Scientist: The target is a bacterial helix-turn-helix protein: MDKKEKIKQDFGSHLQKLRVSKDLSIRKLASRSNLEYSQVQRIEQGKVNITLSTIHALAEGLEISTAELFTY

The starting nanobody, numbered sequentially, is: QVQLQESGGGLVAAGGSLRLSCAASGNAESVFLMGWYRQAPGKERELVASIESDGKTAYADSVKGRFTISRDNAKNTVYLAMASLKPEDTAVYYCAAIVLLDDDPSEPGFWAIPYWGQGTQVTVSS

Structure prediction before any mutation:
Amino acid sequence: MDKKEKIKQDFGSHLQKLRVSKDLSIRKLASRSNLEYSQVQRIEQGKVNITLSTIHALAEGLEISTAELFTY
Amino acid sequence: QVQLQESGGGLVAAGGSLRLSCAASGNAESVFLMGWYRQAPGKERELVASIESDGKTAYADSVKGRFTISRDNAKNTVYLAMASLKPEDTAVYYCAAIVLLDDDPSEPGFWAIPYWGQGTQVTVSS
């Protein structure tokens, strides 16, 4: 696994852990974040880079601070 | 690549104060967020305080009103002023910097890369 793939997979795995810990489905997190289901799914799978606006949207949907997305 | 150097930890009596420092060096211009996290024995790492590049701050509920994060942009350094310390604040405190990179034209978006310091021990005795 190259460095770039590992970076994406590490974030995606942590995002999934946070979402599950809050008892949220992918669909519910996407709705709360004003994101598409497929965006959240692909991020959790480590398939895509993210934008700064997406980082803030996910934090809002999870009701956590932006910094809590990076506790892994 | 960013390197982080923490300092200021130690042993302090309950009710006391400490000030942690974290100096960032290397390619620090793309740092989007710097923060302090802590991990007590047997616990998961948790956010303590963070400051984004636009100055927005966040604090864990357990430290609000007692801890203050600040940044000296000229020195690429963040500080954590800790007051009214309690035994439950005992932990290893880690500085982190989150870097956004967009150096791959084949893939839109950013690489959000966390860099961590080595940690500094804070021990609050009763």

Colleague: All structures and outcomes here are computed, so they reflect predictions and not measured binding.

Scientist: What does F32Y+D104R do to the nanobody?

Colleague: Predicted affinity falls, so the starting design stays. F32 in CDR1 rests against target L52, T66 and F70, while D104 in CDR3 grazes target K4. A hydroxyl may suit that greasy patch poorly, and arginine may repel lysine, but the candidate has no reliable pose to check against.

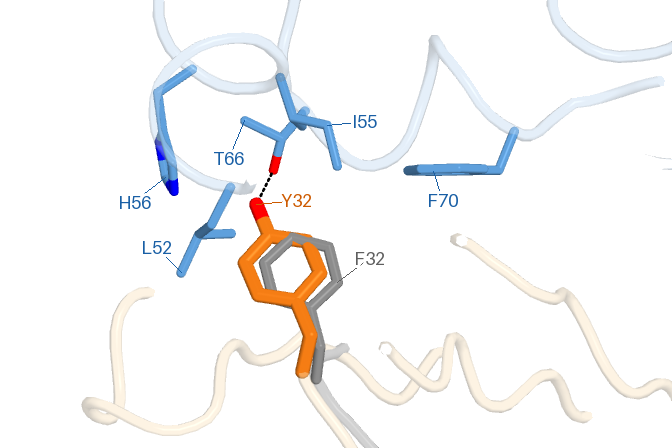
F32Y near target L52, T66 and F70, with the old side chain gray, the new one orange and target residues blue. Each close-up shows one of several predicted models, with close polar atoms joined by dashes; the description keeps to bonds found in a majority of the models.

Scientist: And K56R+F110V?

Colleague: This candidate outperforms the start in silico and becomes the best design so far. In CDR2, K56 has no lasting contact, whereas arginine packs against and hydrogen-bonds to target H56. In CDR3, valine gives up phenylalanine's contact with target T51 but keeps the backbone hydrogen bond to I50. Either swap could be responsible.

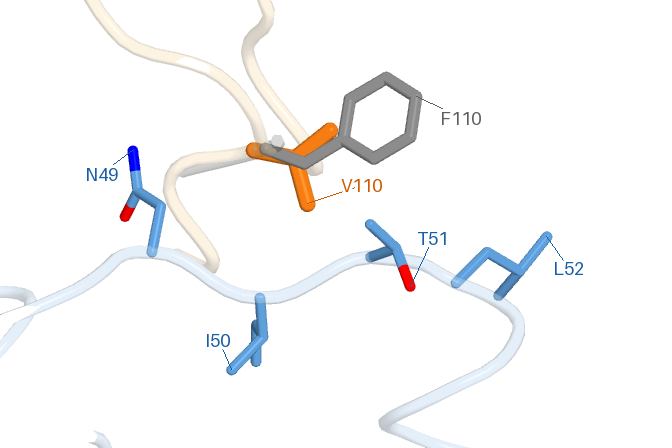
F110V beside target N49, I50 and T51.

Scientist: How about G109L+V110Y+P114L, all in CDR3?

Colleague: Predicted affinity decreases, and the swaps are dropped. Y110 loses the backbone bond to target I50, L114 loses proline's packing on target Y72, and L109 only brushes target N49. Binder E107's salt bridge to target K8 also goes, suggesting that the added bulk unseats the loop.

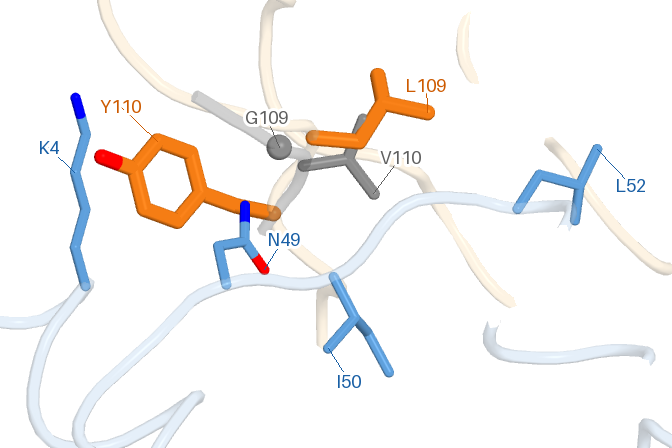
V110Y and G109L near target N49, I50 and L52.

Scientist: What happens with A112P alone?

Colleague: Predicted affinity rises, and the swap is kept. Alanine packs only on target F70, while proline also reaches F11 and I50. Its ring probably fills this hydrophobic pocket better and stiffens CDR3. Nearby, binder L100 gains contact with target I55, and P108 a backbone bond to target N49.

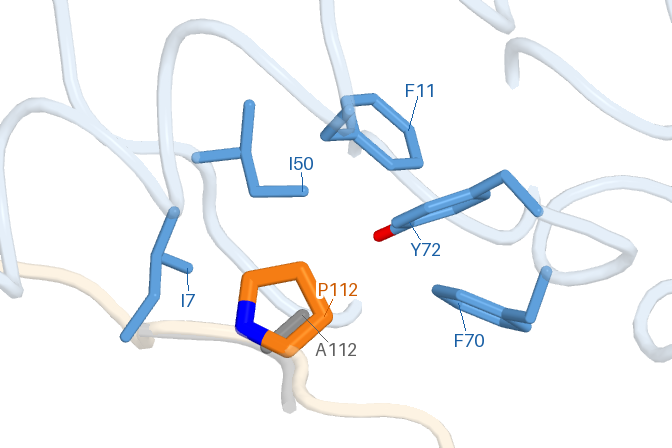
A112P among target F11, I50 and F70.

Scientist: What about D104E+I113A?

Colleague: It underperforms in silico and is set aside, although the longer E104 forms a salt bridge with target K4. Alanine still touches target I7, but offers less hydrophobic surface than isoleucine. Binder E107's bridge to target K8 and L100's packing on target I55 disappear, which may outweigh the gain.

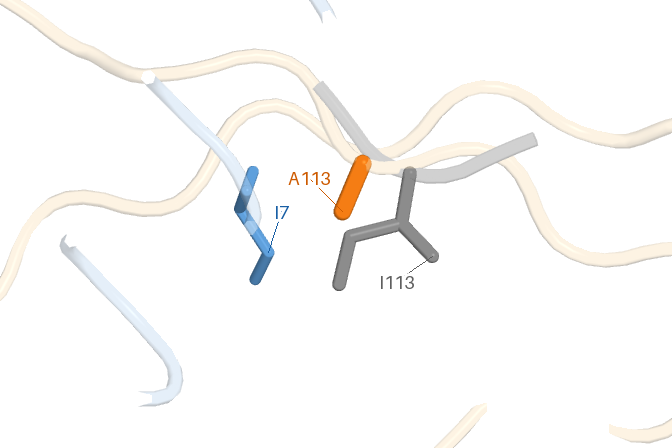
I113A next to target I7.

Scientist: And I98M+E107D+P112G+P114A?

Colleague: Predicted affinity falls sharply, so none is kept. M98 still meets target F70, but the shorter D107 trades the salt bridge to target K8 for a hydrogen bond to N49. G112 largely vacates the pocket at target F11, I50 and F70, and A114 loses target Y72. Removing both prolines plausibly costs packing and rigidity together.

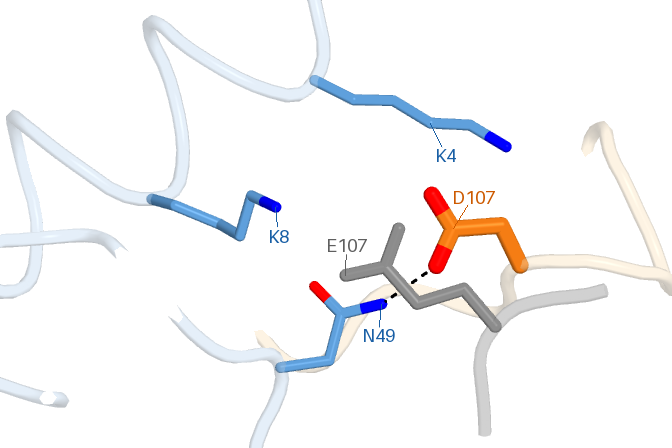
E107D near target K4, K8 and N49.

Scientist: How does T57I+S106N+W111L+I113V fare?

Colleague: It outperforms the best design so far in silico and replaces it. Leucine at 111 keeps tryptophan's contacts with target K4, I7 and N49 and adds K8, perhaps fitting better along the lysines' carbon chains. V113 retains target I7, and positions 57 and 106 stay off the interface. Some backbone bonds to target N49 vanish, so the contacts explain the gain only partly.

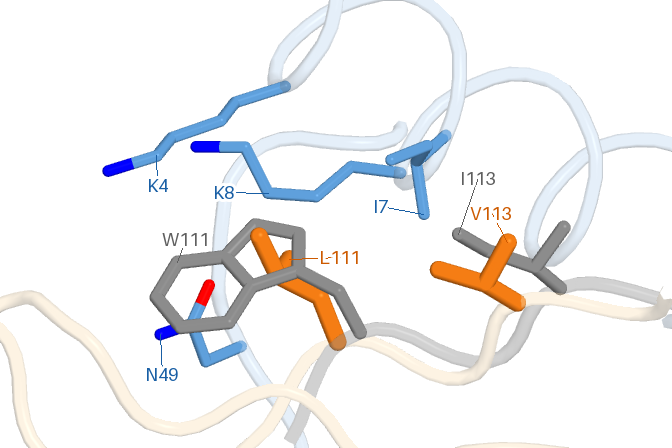
W111L and I113V against target K4, I7, K8 and N49.

Scientist: What comes of L33I+I98P+L100I+E107R?

Colleague: Predicted affinity decreases steeply, and the candidate is discarded. I33 still packs on target T66 and A67, P98 on target F70, and I100 on target L52. R107, however, loses the bridge to target K8, where like charges would repel. Proline at 98 may also distort the base of CDR3, and binder R56 loses its bond to target H56.

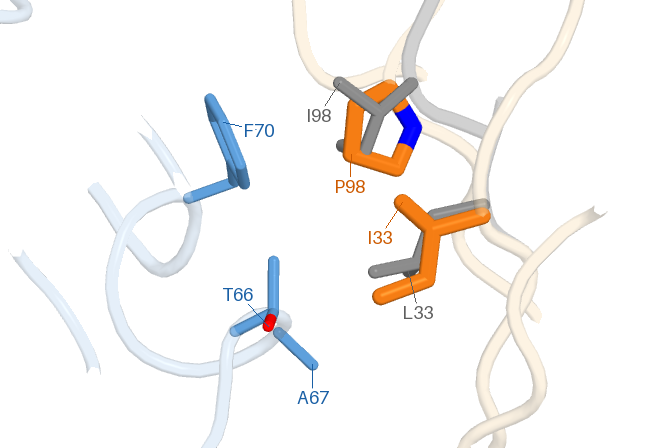
L33I and I98P by target T66, A67 and F70.

Scientist: And S30G+E107P+V113I?

Colleague: Predicted affinity holds about level, so the best design so far stands. Position 30 stays clear of the target, and I113 touches target I7 as valine does. P107 gives up the bridge to target K8 but makes a backbone bond to N49, so that bridge appears dispensable.

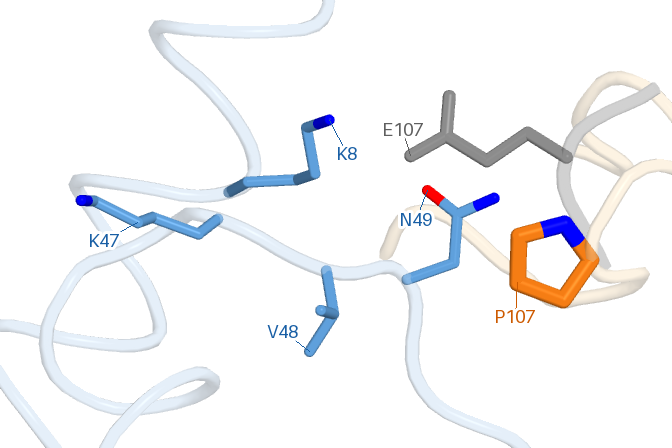
E107P near target K8, V48 and N49.

Scientist: What about D103E+V113I?

Colleague: It performs about the same in silico and is not adopted. E103 loses aspartate's salt bridge to target K4, while I113 again meets target I7. Regained contacts, from binder L100 to target I55 and binder P108 to target N49, may compensate.

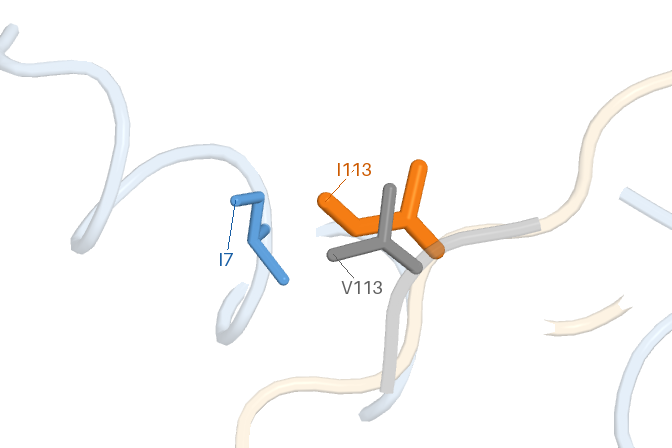
V113I beside target I7.

Scientist: How does R56T+E107P+L111Q compare?

Colleague: It underperforms in silico and is dropped. T56 loses arginine's hold on target H56. The polar Q111 hydrogen-bonds to target N49 but abandons leucine's packing on K4, I7 and K8. P107 behaves as it did in the earlier neutral candidate, making the other swaps likelier causes.

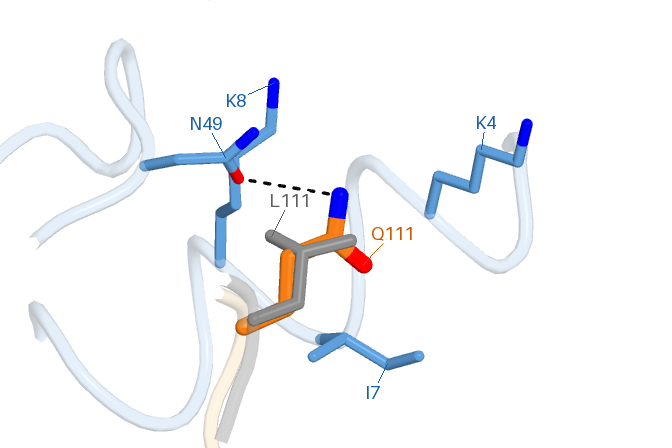
L111Q near target K4, I7, K8 and N49.

Scientist: And L100F by itself?

Colleague: Predicted affinity is essentially unchanged, and leucine stays. Phenylalanine packs on target I55 instead of L52, while binder P112 loses target F11. The larger side chain seems to rearrange hydrophobic contact without adding to it.

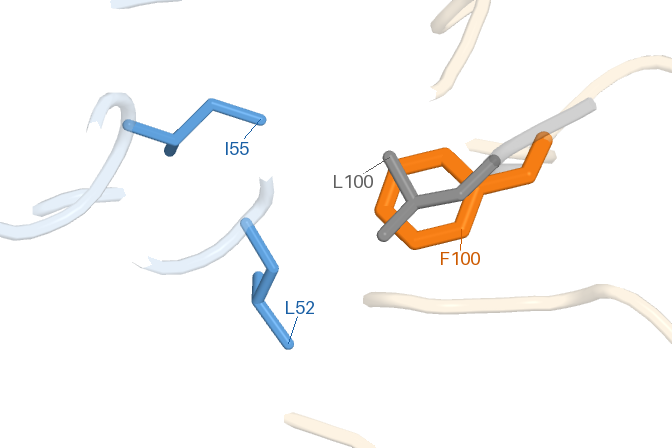
L100F by target L52 and I55.

Scientist: What does F32Y+L100S+D103L+P108V give?

Colleague: Predicted affinity falls, and nothing carries forward. Y32 keeps target L52 and F70 but loses T66, and the small, polar S100 leaves target L52. L103 exchanges the bridge to target K4 for packing on N49, to which V108 makes a backbone bond. Thinner cover around target L52 is one plausible cause.

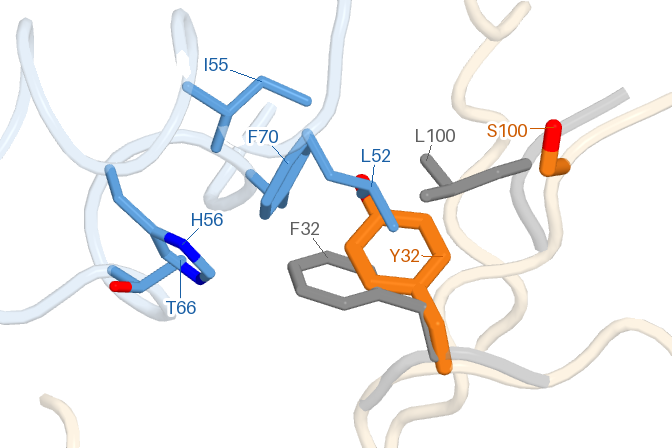
F32Y and L100S near target L52, I55, T66 and F70.

Scientist: And M34N+I57L+P105G?

Colleague: Predicted affinity increases, making this the best design so far. None of these positions, in CDR1, CDR2 and CDR3 respectively, has a steady target contact before or after. Yet binder D104 gains a salt bridge to target K4, and D103 packs on that lysine and hydrogen-bonds to target N49. Glycine may let the loop settle closer, though no swap is isolated.

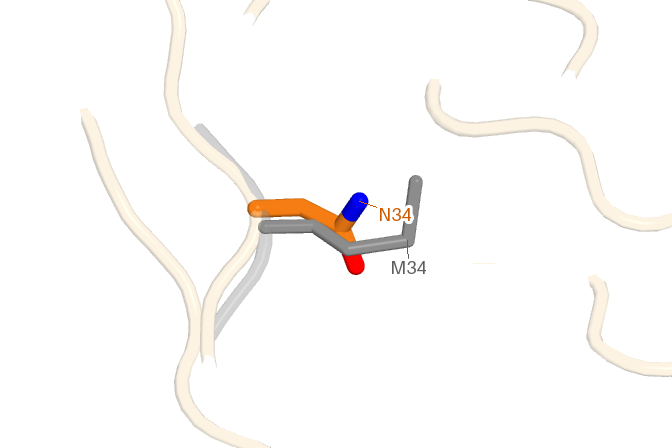
M34N, with no target residue close enough to be drawn.

Scientist: What about S50E+D104N+G109D?

Colleague: It underperforms by a wide margin in silico and is rejected. In CDR2, serine only skims target A67, while E50 hydrogen-bonds to its backbone and to target S65. But the uncharged N104 loses the bridge to target K4. D109 presses on target N49 where glycine barely reached, and the backbone bonds from binder E107 and P108 to that residue disappear, possibly through crowding.

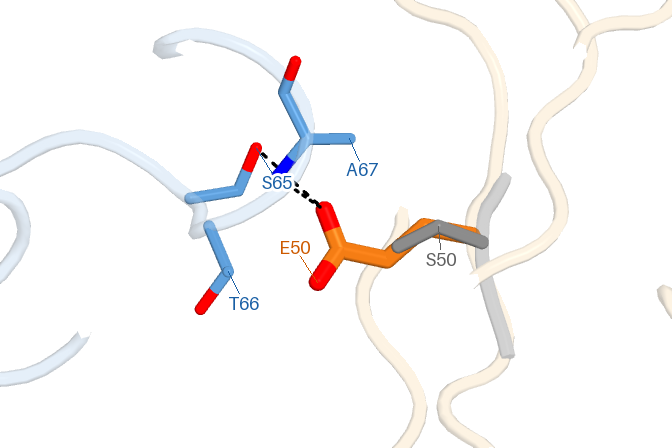
S50E beside target S65, T66 and A67.

Scientist: And E107S?

Colleague: Predicted affinity barely moves, so glutamate remains. In this design E107 contributes just a backbone bond to target N49, which serine only grazes. The acidic side chain seems unnecessary here.

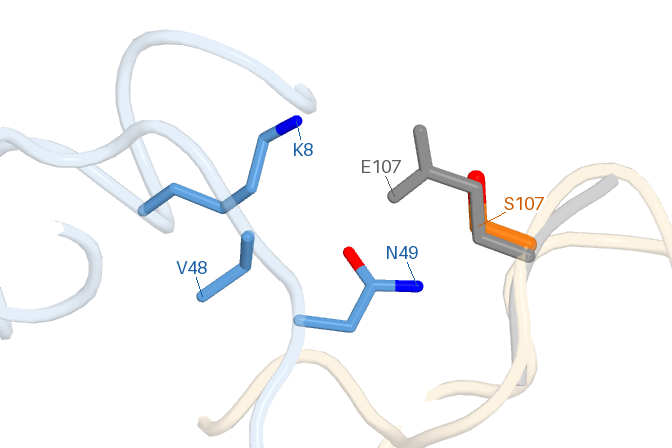
E107S near target K8, V48 and N49.

Scientist: What does I98V do?

Colleague: It roughly ties in silico, and isoleucine is retained. Both branched hydrophobic side chains pack on target F70, so the extra carbon apparently matters little.

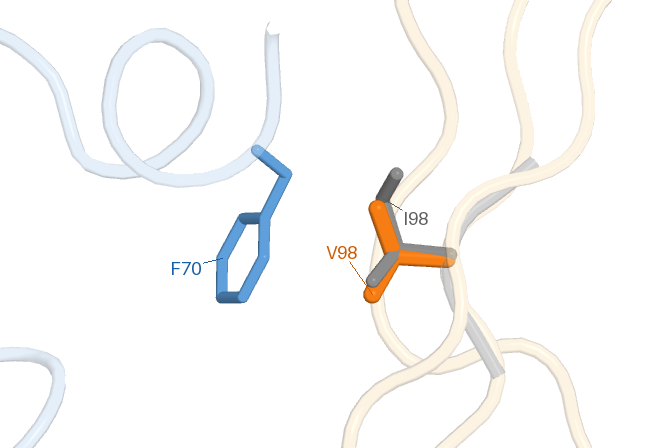
I98V against target F70.

Scientist: Which design is best overall?

Colleague: The one combining K56R+F110V, A112P, T57I+S106N+W111L+I113V and M34N+I57L+P105G, with position 57 ending as leucine. Its modelled interface is confident and its predicted affinity far above the start: QVQLQESGGGLVAAGGSLRLSCAASGNAESVFLNGWYRQAPGKERELVASIESDGRLAYADSVKGRFTISRDNAKNTVYLAMASLKPEDTAVYYCAAIVLLDDDGNEPGVLPVPYWGQGTQVTVSS

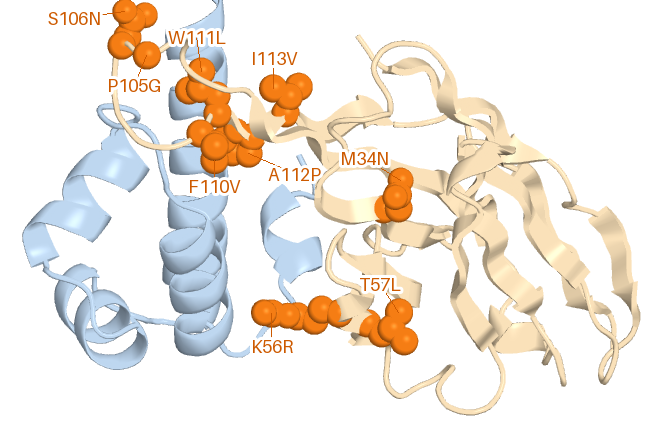
The whole final complex, with the target pale blue, the binder pale orange and side chains that differ from the start as orange spheres.

Scientist: So what does this target want from a binder?

Colleague: The predictions favor a hydrophobic centre. Binder P112 fills the pocket at target F11, I50 and F70, the clearest single gain, with F32 and an isoleucine or valine at 98 also covering F70. Aliphatic side chains at 111 and 113 cover target I7, P114 meets target Y72, and V110 bonds backbone to backbone with target I50.

Around that centre, they favor aspartates at 103 and 104 facing target K4, and R56 and E52 at target H56. Binder L33 and framework Y37 and L47 hold the region around target A67.

The swaps to avoid are suggested only by combinations: arginine near the target's lysines, tyrosine at 32, larger residues at 109, replacing the prolines at 112 and 114, and polar residues at 100 or 111. New hydrogen bonds or salt bridges do not reliably raise predicted affinity when existing CDR3 contacts are lost.